The target is RL22 from Hepatospora eriocheir, possibly a single domain of the protein.

Target sequence: MSNSEVLNQNDERTFTVNFKNQVEDGLITSQSLIDFLKDKVKIRNRKEVAMNEIAYVDNETGINIVTKRENLHKQNLKKYLQRFLKTKGYGQFCRVSGDGSDLIEFQYRNVQQEETNEQ

Starting antibody Fv, with VH and VL each numbered sequentially: VH: QVQLVQSGGEVKKPGASVKVSCKASGYTFTKSTISWVRQAPGQGLEWMGWINTDDGSAKYAQKVQGRVSMTIDTHTSTANMELRSLRSDDTAVYYCAKRDIEEVLTGRPGASEVWGQGTTVTVSS VL: DVVMTQSPLSLPVTLGQPASISCRSSQSLVNSYGDRKLSWFQQRPGQSPRRLIYKGSNRDSGVPDRFSGSGSGTDFTLKISRVEAEDVGVYYCMQTVQSPYTFGGGTKVEIK

Computed backbone of the complex, before any changes:
């Protein structure tokens, strides 16, 4: 699908969700997450409103989510994203991280030690 | 035990389509990723894409985007790859290969990646 | 696209001697987690490819310990400490740091 044609406004917000590692590991596609969000996210308790007012864009390393600030707060978005991971069965292995910016990232929970040759 | 068995070889004319199947056994099909890789005669390996067997979502190599569809049938534990609008340079052996998603999530070393036996597709006029 | 360059293209080896295969990439194969997204495959004559090494240096299940992988960044090496007759075939490196995933051109190992 084409990029969103949502006009820039003072109250517009773009979230970036990065999960490049999970795509390259074969766990997640951008389309799978977009489909989940279109199915689950509501504005004013209405899914149809969310579908009309939120744009989801595949951005090579994840997705961008474009909407008005009043429509979607970061904490609520993180809840939806955590729900996605749980629905996929990844809840114990991946977490949703963000440090106060509009950047959100899926991160592996498990400690993966770098392998060394045992010679 | 863990096996991927592919459909038999095919001869096609340019412009036709081919569907290669890859039937899995010996493991939990819906907890894996199936990759498709092809090898033209006397040449190296070329990745075509992968499909997640949990939700059927796929990622395709740009070179074959628009001509390829990858699907799964969880009832029969089968992955399918369809390549449309065939050209003579699509002549190749087509392989499916699986990787266990749970192994990636846990970080444990040592699981084998398993490959199918290959399916020869010949496109000639 | 990430370009993968293998050397040598052909590697005649005497049984029992070591062999070394180089793979170089046009960009780093280390992801943001520090994982080396580089695998090595063996394709024996007439057979499907078989993964030997993943994440740069981890042997896959059932792979003999005479196979070892090393390297990081853009420079990776597969070593066979003592070549055996069954090691004849073509060896490929593959990167999965960035789509499209790409293979090296292959190194044909032969017994002289």
């Amino acid at each position: 699908m084409s990029n969103s044609e949502v006009l820039n406004q003072n109250d517009e917000r773009t979230f970036t969700v990065n999960f490049k590692n999970q795509v390259e590991d074969g766990l997640i596609t951008s389309q799978s997450l977009i489909d989940f969000l279109k199915d689950k996210v509501k504005i004013r308790n209405r899914k149809e409103v969310a579908m009309n007012e939120i744009a989801y864009v595949d951005n090579e390393t994840g997705i961008n989510i474009v909407t008005k600030r009043e429509n979607l707060h970061k904490q609520n978005l993180k809840k939806y994203l955590q729900r996605f991971l749980k629905t996929k069965g990844y809840g114990q292995f991946c977490r949703v991280s963000g440090d106060g910016s509009d950047l959100i990232e899926f991160q592996y929970r498990n400690v993966q030690q770098e392998e060394t040759n045992e010679q | 035990q863990v096996q991927l068995v592919q459909s038999g070889g095919e001869v096609k004319k340019p412009g036709a389509s081919v569907k290669v199947s890859c039937k899995a056994s010996g493991y939990t099909f819906t907890k894996s990723t199936i990759s498709w890789v092809r090898q033209a005669p006397g040449q190296g390996l070329e990745w075509m894409g992968w499909i997640n067997t949990d939700d059927g979502s796929a990622k395709y190599a740009q070179k074959v985007q628009g001509r390829v569809s990858m699907t799964i049938d969880t009832h029969t534990s089968t992955a399918n790859m369809e390549l449309r609008s065939l050209r003579s340079d699509d002549t190749a052996v087509y392989y499916c290969a699986k990787r266990d998603i749970e192994e990636v999530l846990t970080g444990r070393p040592g699981a084998s990646e398993v490959w199918g036996q290959g399916t020869t597709v010949t496109v000639s006029s | 696209d990430v370009v993968m360059t293998q050397s040598p293209l052909s590697l005649p080896v005497t049984l029992g001697q070591p062999a070394s295969i180089s793979c170089r990439s046009s960009q780093s194969l280390v992801n943001s987690y520090g994982d080396r997204k580089l695998s090595w495959f063996q394709q024996r004559p007439g057979q499907s490819p078989r993964r030997l090494i993943y994440k740069g240096s981890n042997r896959d299940s059932g792979v003999p310990d005479r196979f070892s992988g090393s390297g990081s960044g853009t420079d990776f090496t597969l070593k066979i400490s003592r070549v055996e007759a069954e090691d004849v075939g073509v060896y490929y490196c593959m990167q999965t740091v960035q789509s499209p995933y790409t293979f090296g051109g292959g190194t044909k190992v032969e017994i002289k």

Every structure and binding effect described here was computed, and none was measured.

The first mutant combined N to L at VL position 31 with D to Y at VL position 35, and it ranked far worse than the parent, the starting Fv. VL L31 only grazed target N21, as the asparagine had, while VL Y35 found a new contact with target V111. Elsewhere, hydrogen bonds from VL S32 to target N21 and from VH S57 to target T29 disappeared, as did the packing of VH W50 on target V23. These losses may have outweighed the gain, though neither substitution could be blamed individually.

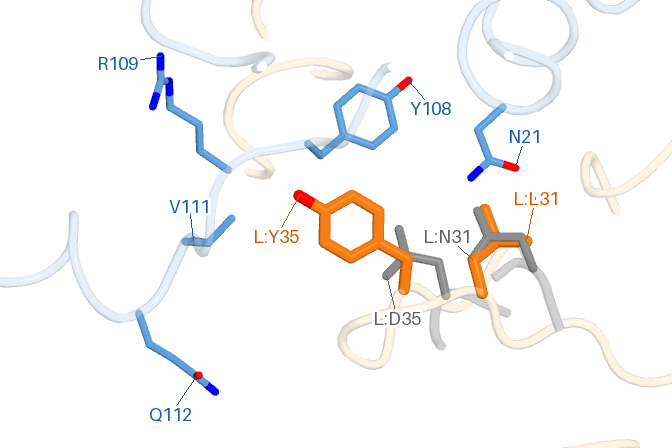
VL N31L and D35Y near target N21 and V111, with old side chains in gray, new ones in orange and target residues in blue. Here and below, any dashes link polar atoms that lie close in one sampled model; some don't hold up in repeat predictions, and the text doesn't count them.

Y to D at VL position 33 left computed binding about the same. The tyrosine in CDR-L1 had rested against target N21, Q107 and Y108 and hydrogen-bonded to the Y108 backbone. Aspartate traded all this for a hydrogen bond to N21, suggesting that the ring was dispensable. The parent was kept.

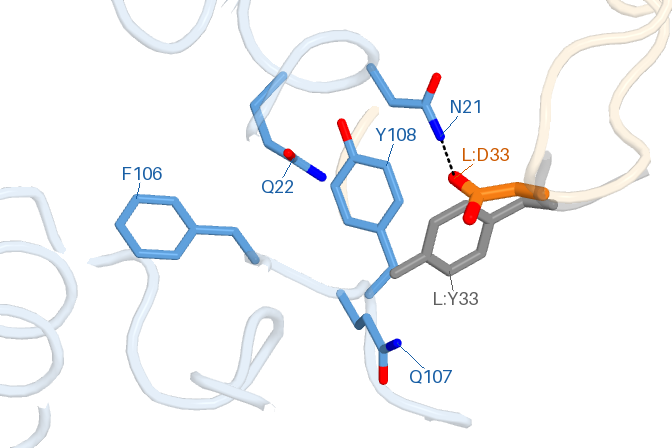
VL Y33D with target N21, Q107 and Y108.

A mutant carrying D to L at VH position 55 and S to T at VL position 32 also ranked level with the parent and was set aside. VH D55 had formed a hydrogen bond to target S32 and a salt bridge to target K88. Leucine instead packed against both and against target I28, perhaps compensating for the lost polar bonds, although the VH D54 bridge to K88 went too. VL T32 preserved the serine's hydrogen bond to target N21.

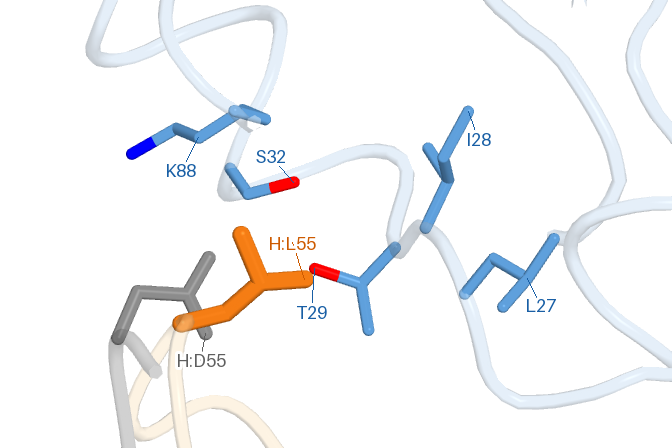
VH D55L with target I28, S32 and K88.

E to W at VH position 102 made no appreciable difference to predicted binding. The CDR-H3 glutamate had hardly reached target F93, whereas tryptophan lay against it. The added aromatic contact brought no evident benefit, and the substitution was dropped.

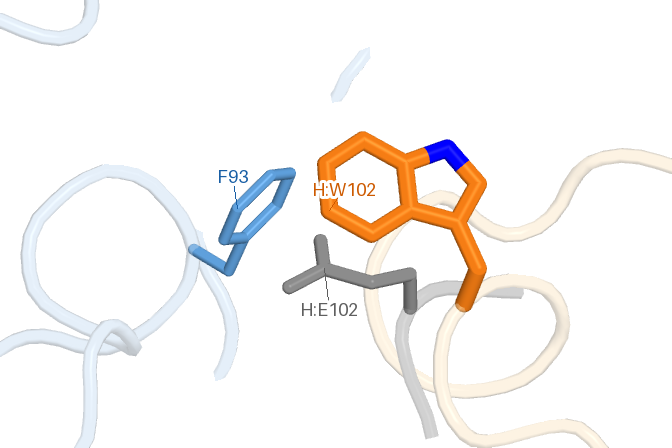
VH E102W beside target F93.

V to F at VH position 104 was predicted to stabilize the complex. Valine had touched target D25, and the larger ring kept that contact while extending to target L27. VH L105 gave up its own contact with L27, and VH N52 lost a hydrogen bond to the target G26 backbone. Covering the leucine with a broad nonpolar side chain probably accounted for the net gain. This mutant became the parent.

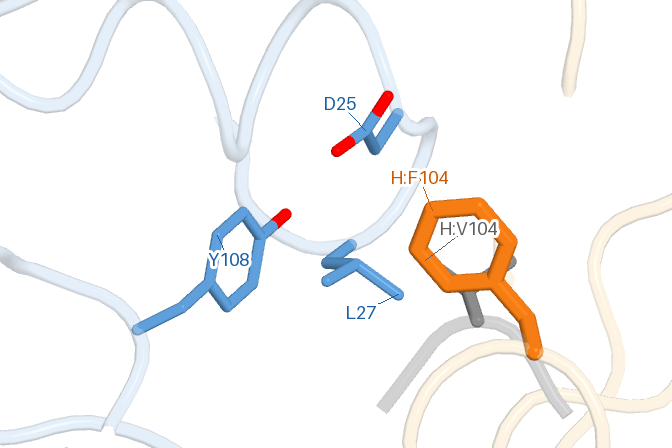
VH V104F with target D25, L27 and Y108.

With T to R at VH position 106 and Y to D at VL position 33 added together, computed binding went up. Arginine lay against target F93, as threonine had. VL D33 again exchanged the tyrosine's contacts with target Y108 for a hydrogen bond to target N21, and VL Q98 gained one to target K20. Arginine can pair favorably with aromatic rings, and the aspartate had been neutral earlier, but that was in a different parent, so the credit could not be divided. Both substitutions were carried forward.

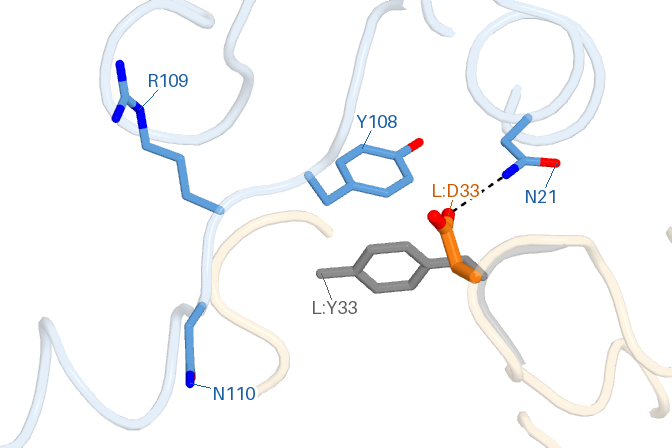
VL Y33D with target N21, Y108 and R109.

D to N at VH position 55 was predicted to destabilize the complex severely, and the parent stayed. The neutral amide hydrogen-bonded to the target L27 backbone, abandoning the aspartate's bonds to target S32 and K88. Lost charge alone seemed an incomplete explanation, since leucine had been tolerated here in a double mutant. Possibly the site needed either charge pairing or nonpolar packing, and asparagine supplied neither.

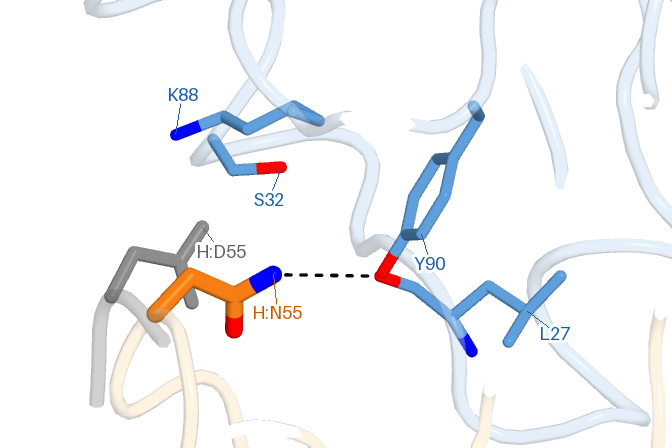
VH D55N with target L27, S32 and K88.

The mutant with R to P at VH position 106 was predicted to bind more weakly and was not kept. Proline retained the contact with target F93 and added target R109, N110 and E114. However, VH W50 and K59 came away from target V23, and VH I101 from target L27. Proline's constrained backbone may have reshaped CDR-H3, gaining peripheral contacts at the expense of central ones.

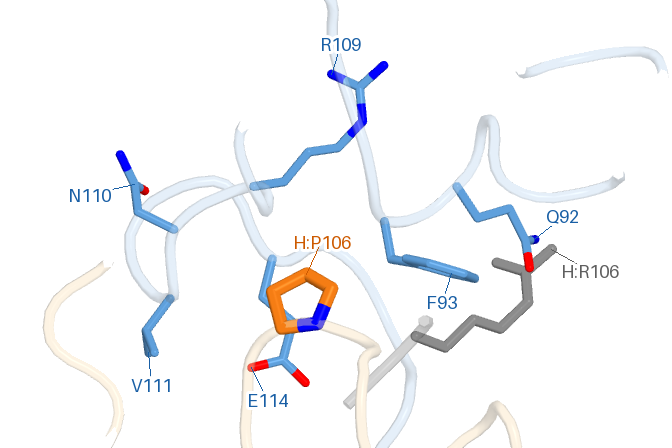
VH R106P with target F93, R109, N110 and E114, the old binder being superimposed on the new pose.

After L to F at VH position 105, computed binding was essentially unchanged. Leucine already sat among the target aromatics Y90, F93 and Y108, and phenylalanine additionally reached target L27 and C94. Either hydrophobic side chain apparently served this patch, and leucine remained.

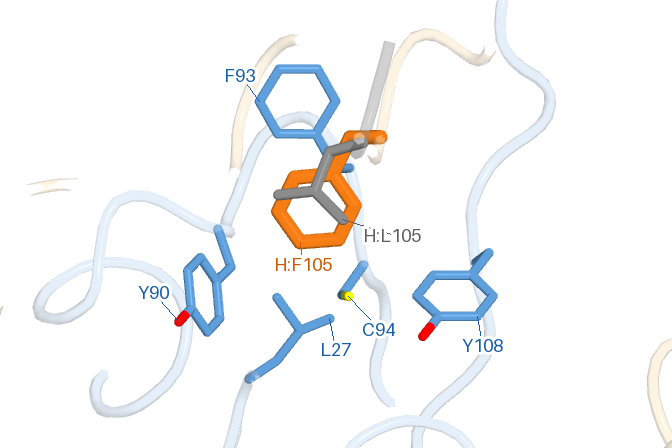
VH L105F with target L27, Y90, F93, C94 and Y108.

R to K at VH position 106 ranked about even with the parent, which was retained. Lysine lay against target F93 just as arginine had, although the hydrogen bond from VL Q98 to target K20 vanished. A long, positively charged side chain seemed to suit the position without having to be arginine.

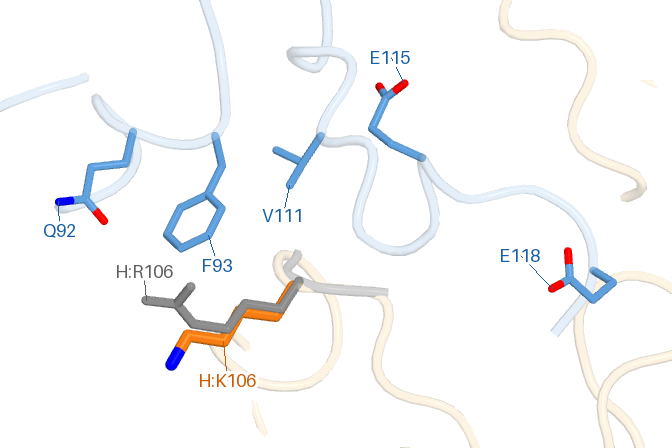
VH R106K with target Q92, F93 and E115.

D to S at VH position 54 was predicted to have little effect and was not adopted. The short serine scarcely met target K88, removing the aspartate's salt bridge, while VH N52 regained its hydrogen bond to the target G26 backbone. The bridge was probably expendable because neighboring VH D55 still paired with the same lysine.

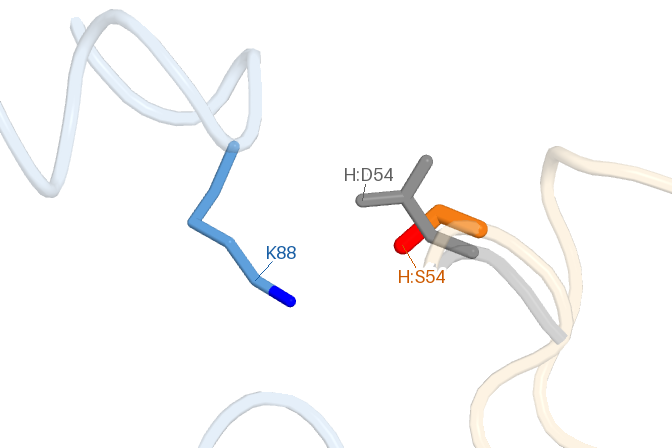
VH D54S beside target K88.

Pairing S to A at VH position 57 with L to E at VH position 105 made computed binding go down, so the parent stood. Alanine kept the serine's packing on target T29. Glutamate held on to target F93 but lost target Y90 and Y108, and the binder shifted on the target, with VH R106 leaving F93. A new salt bridge from VH K59 to target E24 did not rescue the mutant. Placing a charge in the aromatic patch was the likelier cause, although neither substitution was tested alone.

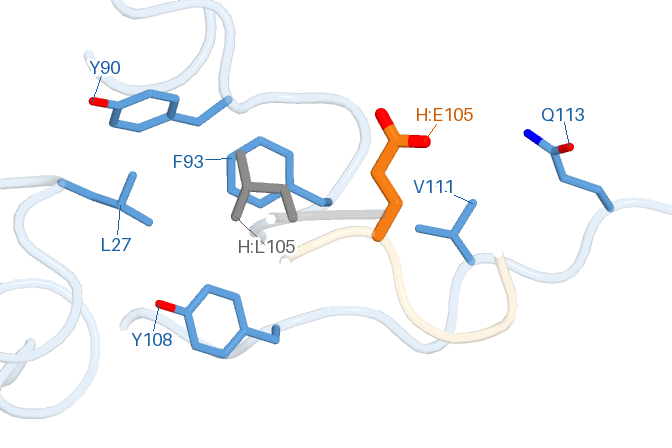
VH L105E with target Y90, F93 and Y108.

S to D at VH position 57 ranked neither better nor worse. Serine had simply rested on target T29, whereas aspartate also hydrogen-bonded to target T29 and S32 and formed a salt bridge with target K88. Meanwhile, VH D55 lost its bond to target S32, and VH N52 its bond to the target L27 backbone. The new interactions seemed largely to replace existing ones, and serine was kept.

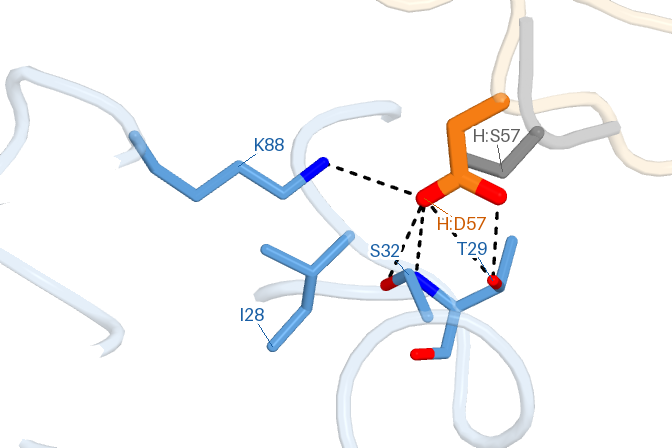
VH S57D with target T29, S32 and K88.

N to L at VH position 52 gave a mutant predicted to bind more tightly. The CDR-H2 asparagine had hydrogen-bonded to target Y90 and the target L27 backbone, while leucine nestled against target L27 and I28. Hydrogen bonds also appeared from VH S57 to target T29, VH R99 to the target G26 backbone and VL N31 to target N21, while those of VL D33 and Q98 were lost. A nonpolar side chain plausibly matched these two aliphatic target residues better than an amide did. This mutant became the parent.

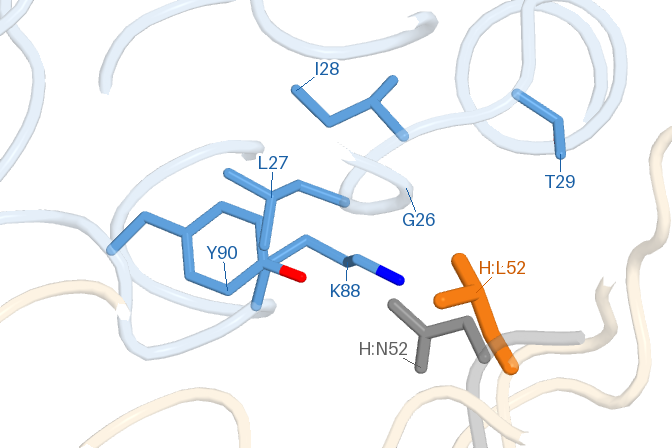
VH N52L with target L27, I28 and Y90.

The best design overall thus carried VH L52, F104 and R106 together with VL D33. It ranked far better than the starting Fv, and its interface was predicted with confidence.

Final sequence: VH: QVQLVQSGGEVKKPGASVKVSCKASGYTFTKSTISWVRQAPGQGLEWMGWILTDDGSAKYAQKVQGRVSMTIDTHTSTANMELRSLRSDDTAVYYCAKRDIEEFLRGRPGASEVWGQGTTVTVSS VL: DVVMTQSPLSLPVTLGQPASISCRSSQSLVNSDGDRKLSWFQQRPGQSPRRLIYKGSNRDSGVPDRFSGSGSGTDFTLKISRVEAEDVGVYYCMQTVQSPYTFGGGTKVEIK

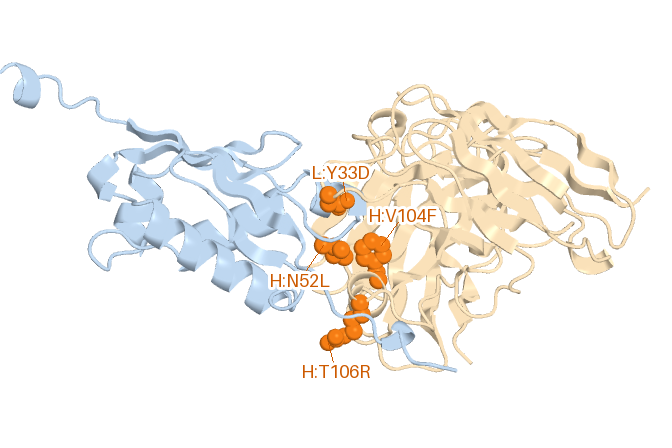
The final complex, with the target in pale blue, the binder in pale orange and side chains that differ from the start as orange spheres.

The predictions favored nonpolar coverage of the target loop around L27 and I28, with leucine at VH 52 and phenylalanine at VH 104, alongside VH W50 and I101. The target's aromatic patch of Y90, F93 and Y108 suited leucine or phenylalanine at VH 105, with arginine or lysine beside it at VH 106. Aspartate at VH 55 paired well with target K88, whereas VH 54, 57 and 102 tolerated the single substitutions tried without gaining from them.

Around this core, the models retained polar contacts from VH T33 and R99 to the target backbone, VL S32 to target N21, VL K37 to target D25 and VL Y101 to target E24. VL 33 did not need a ring, though its aspartate ended up near the like charge of target D25. The predictions argued against asparagine at VH 55, proline at VH 106 and the combination of VL L31 and Y35, and more tentatively against glutamate at VH 105. Extra contacts alone did not reliably improve computed binding, especially when established ones were given up in exchange.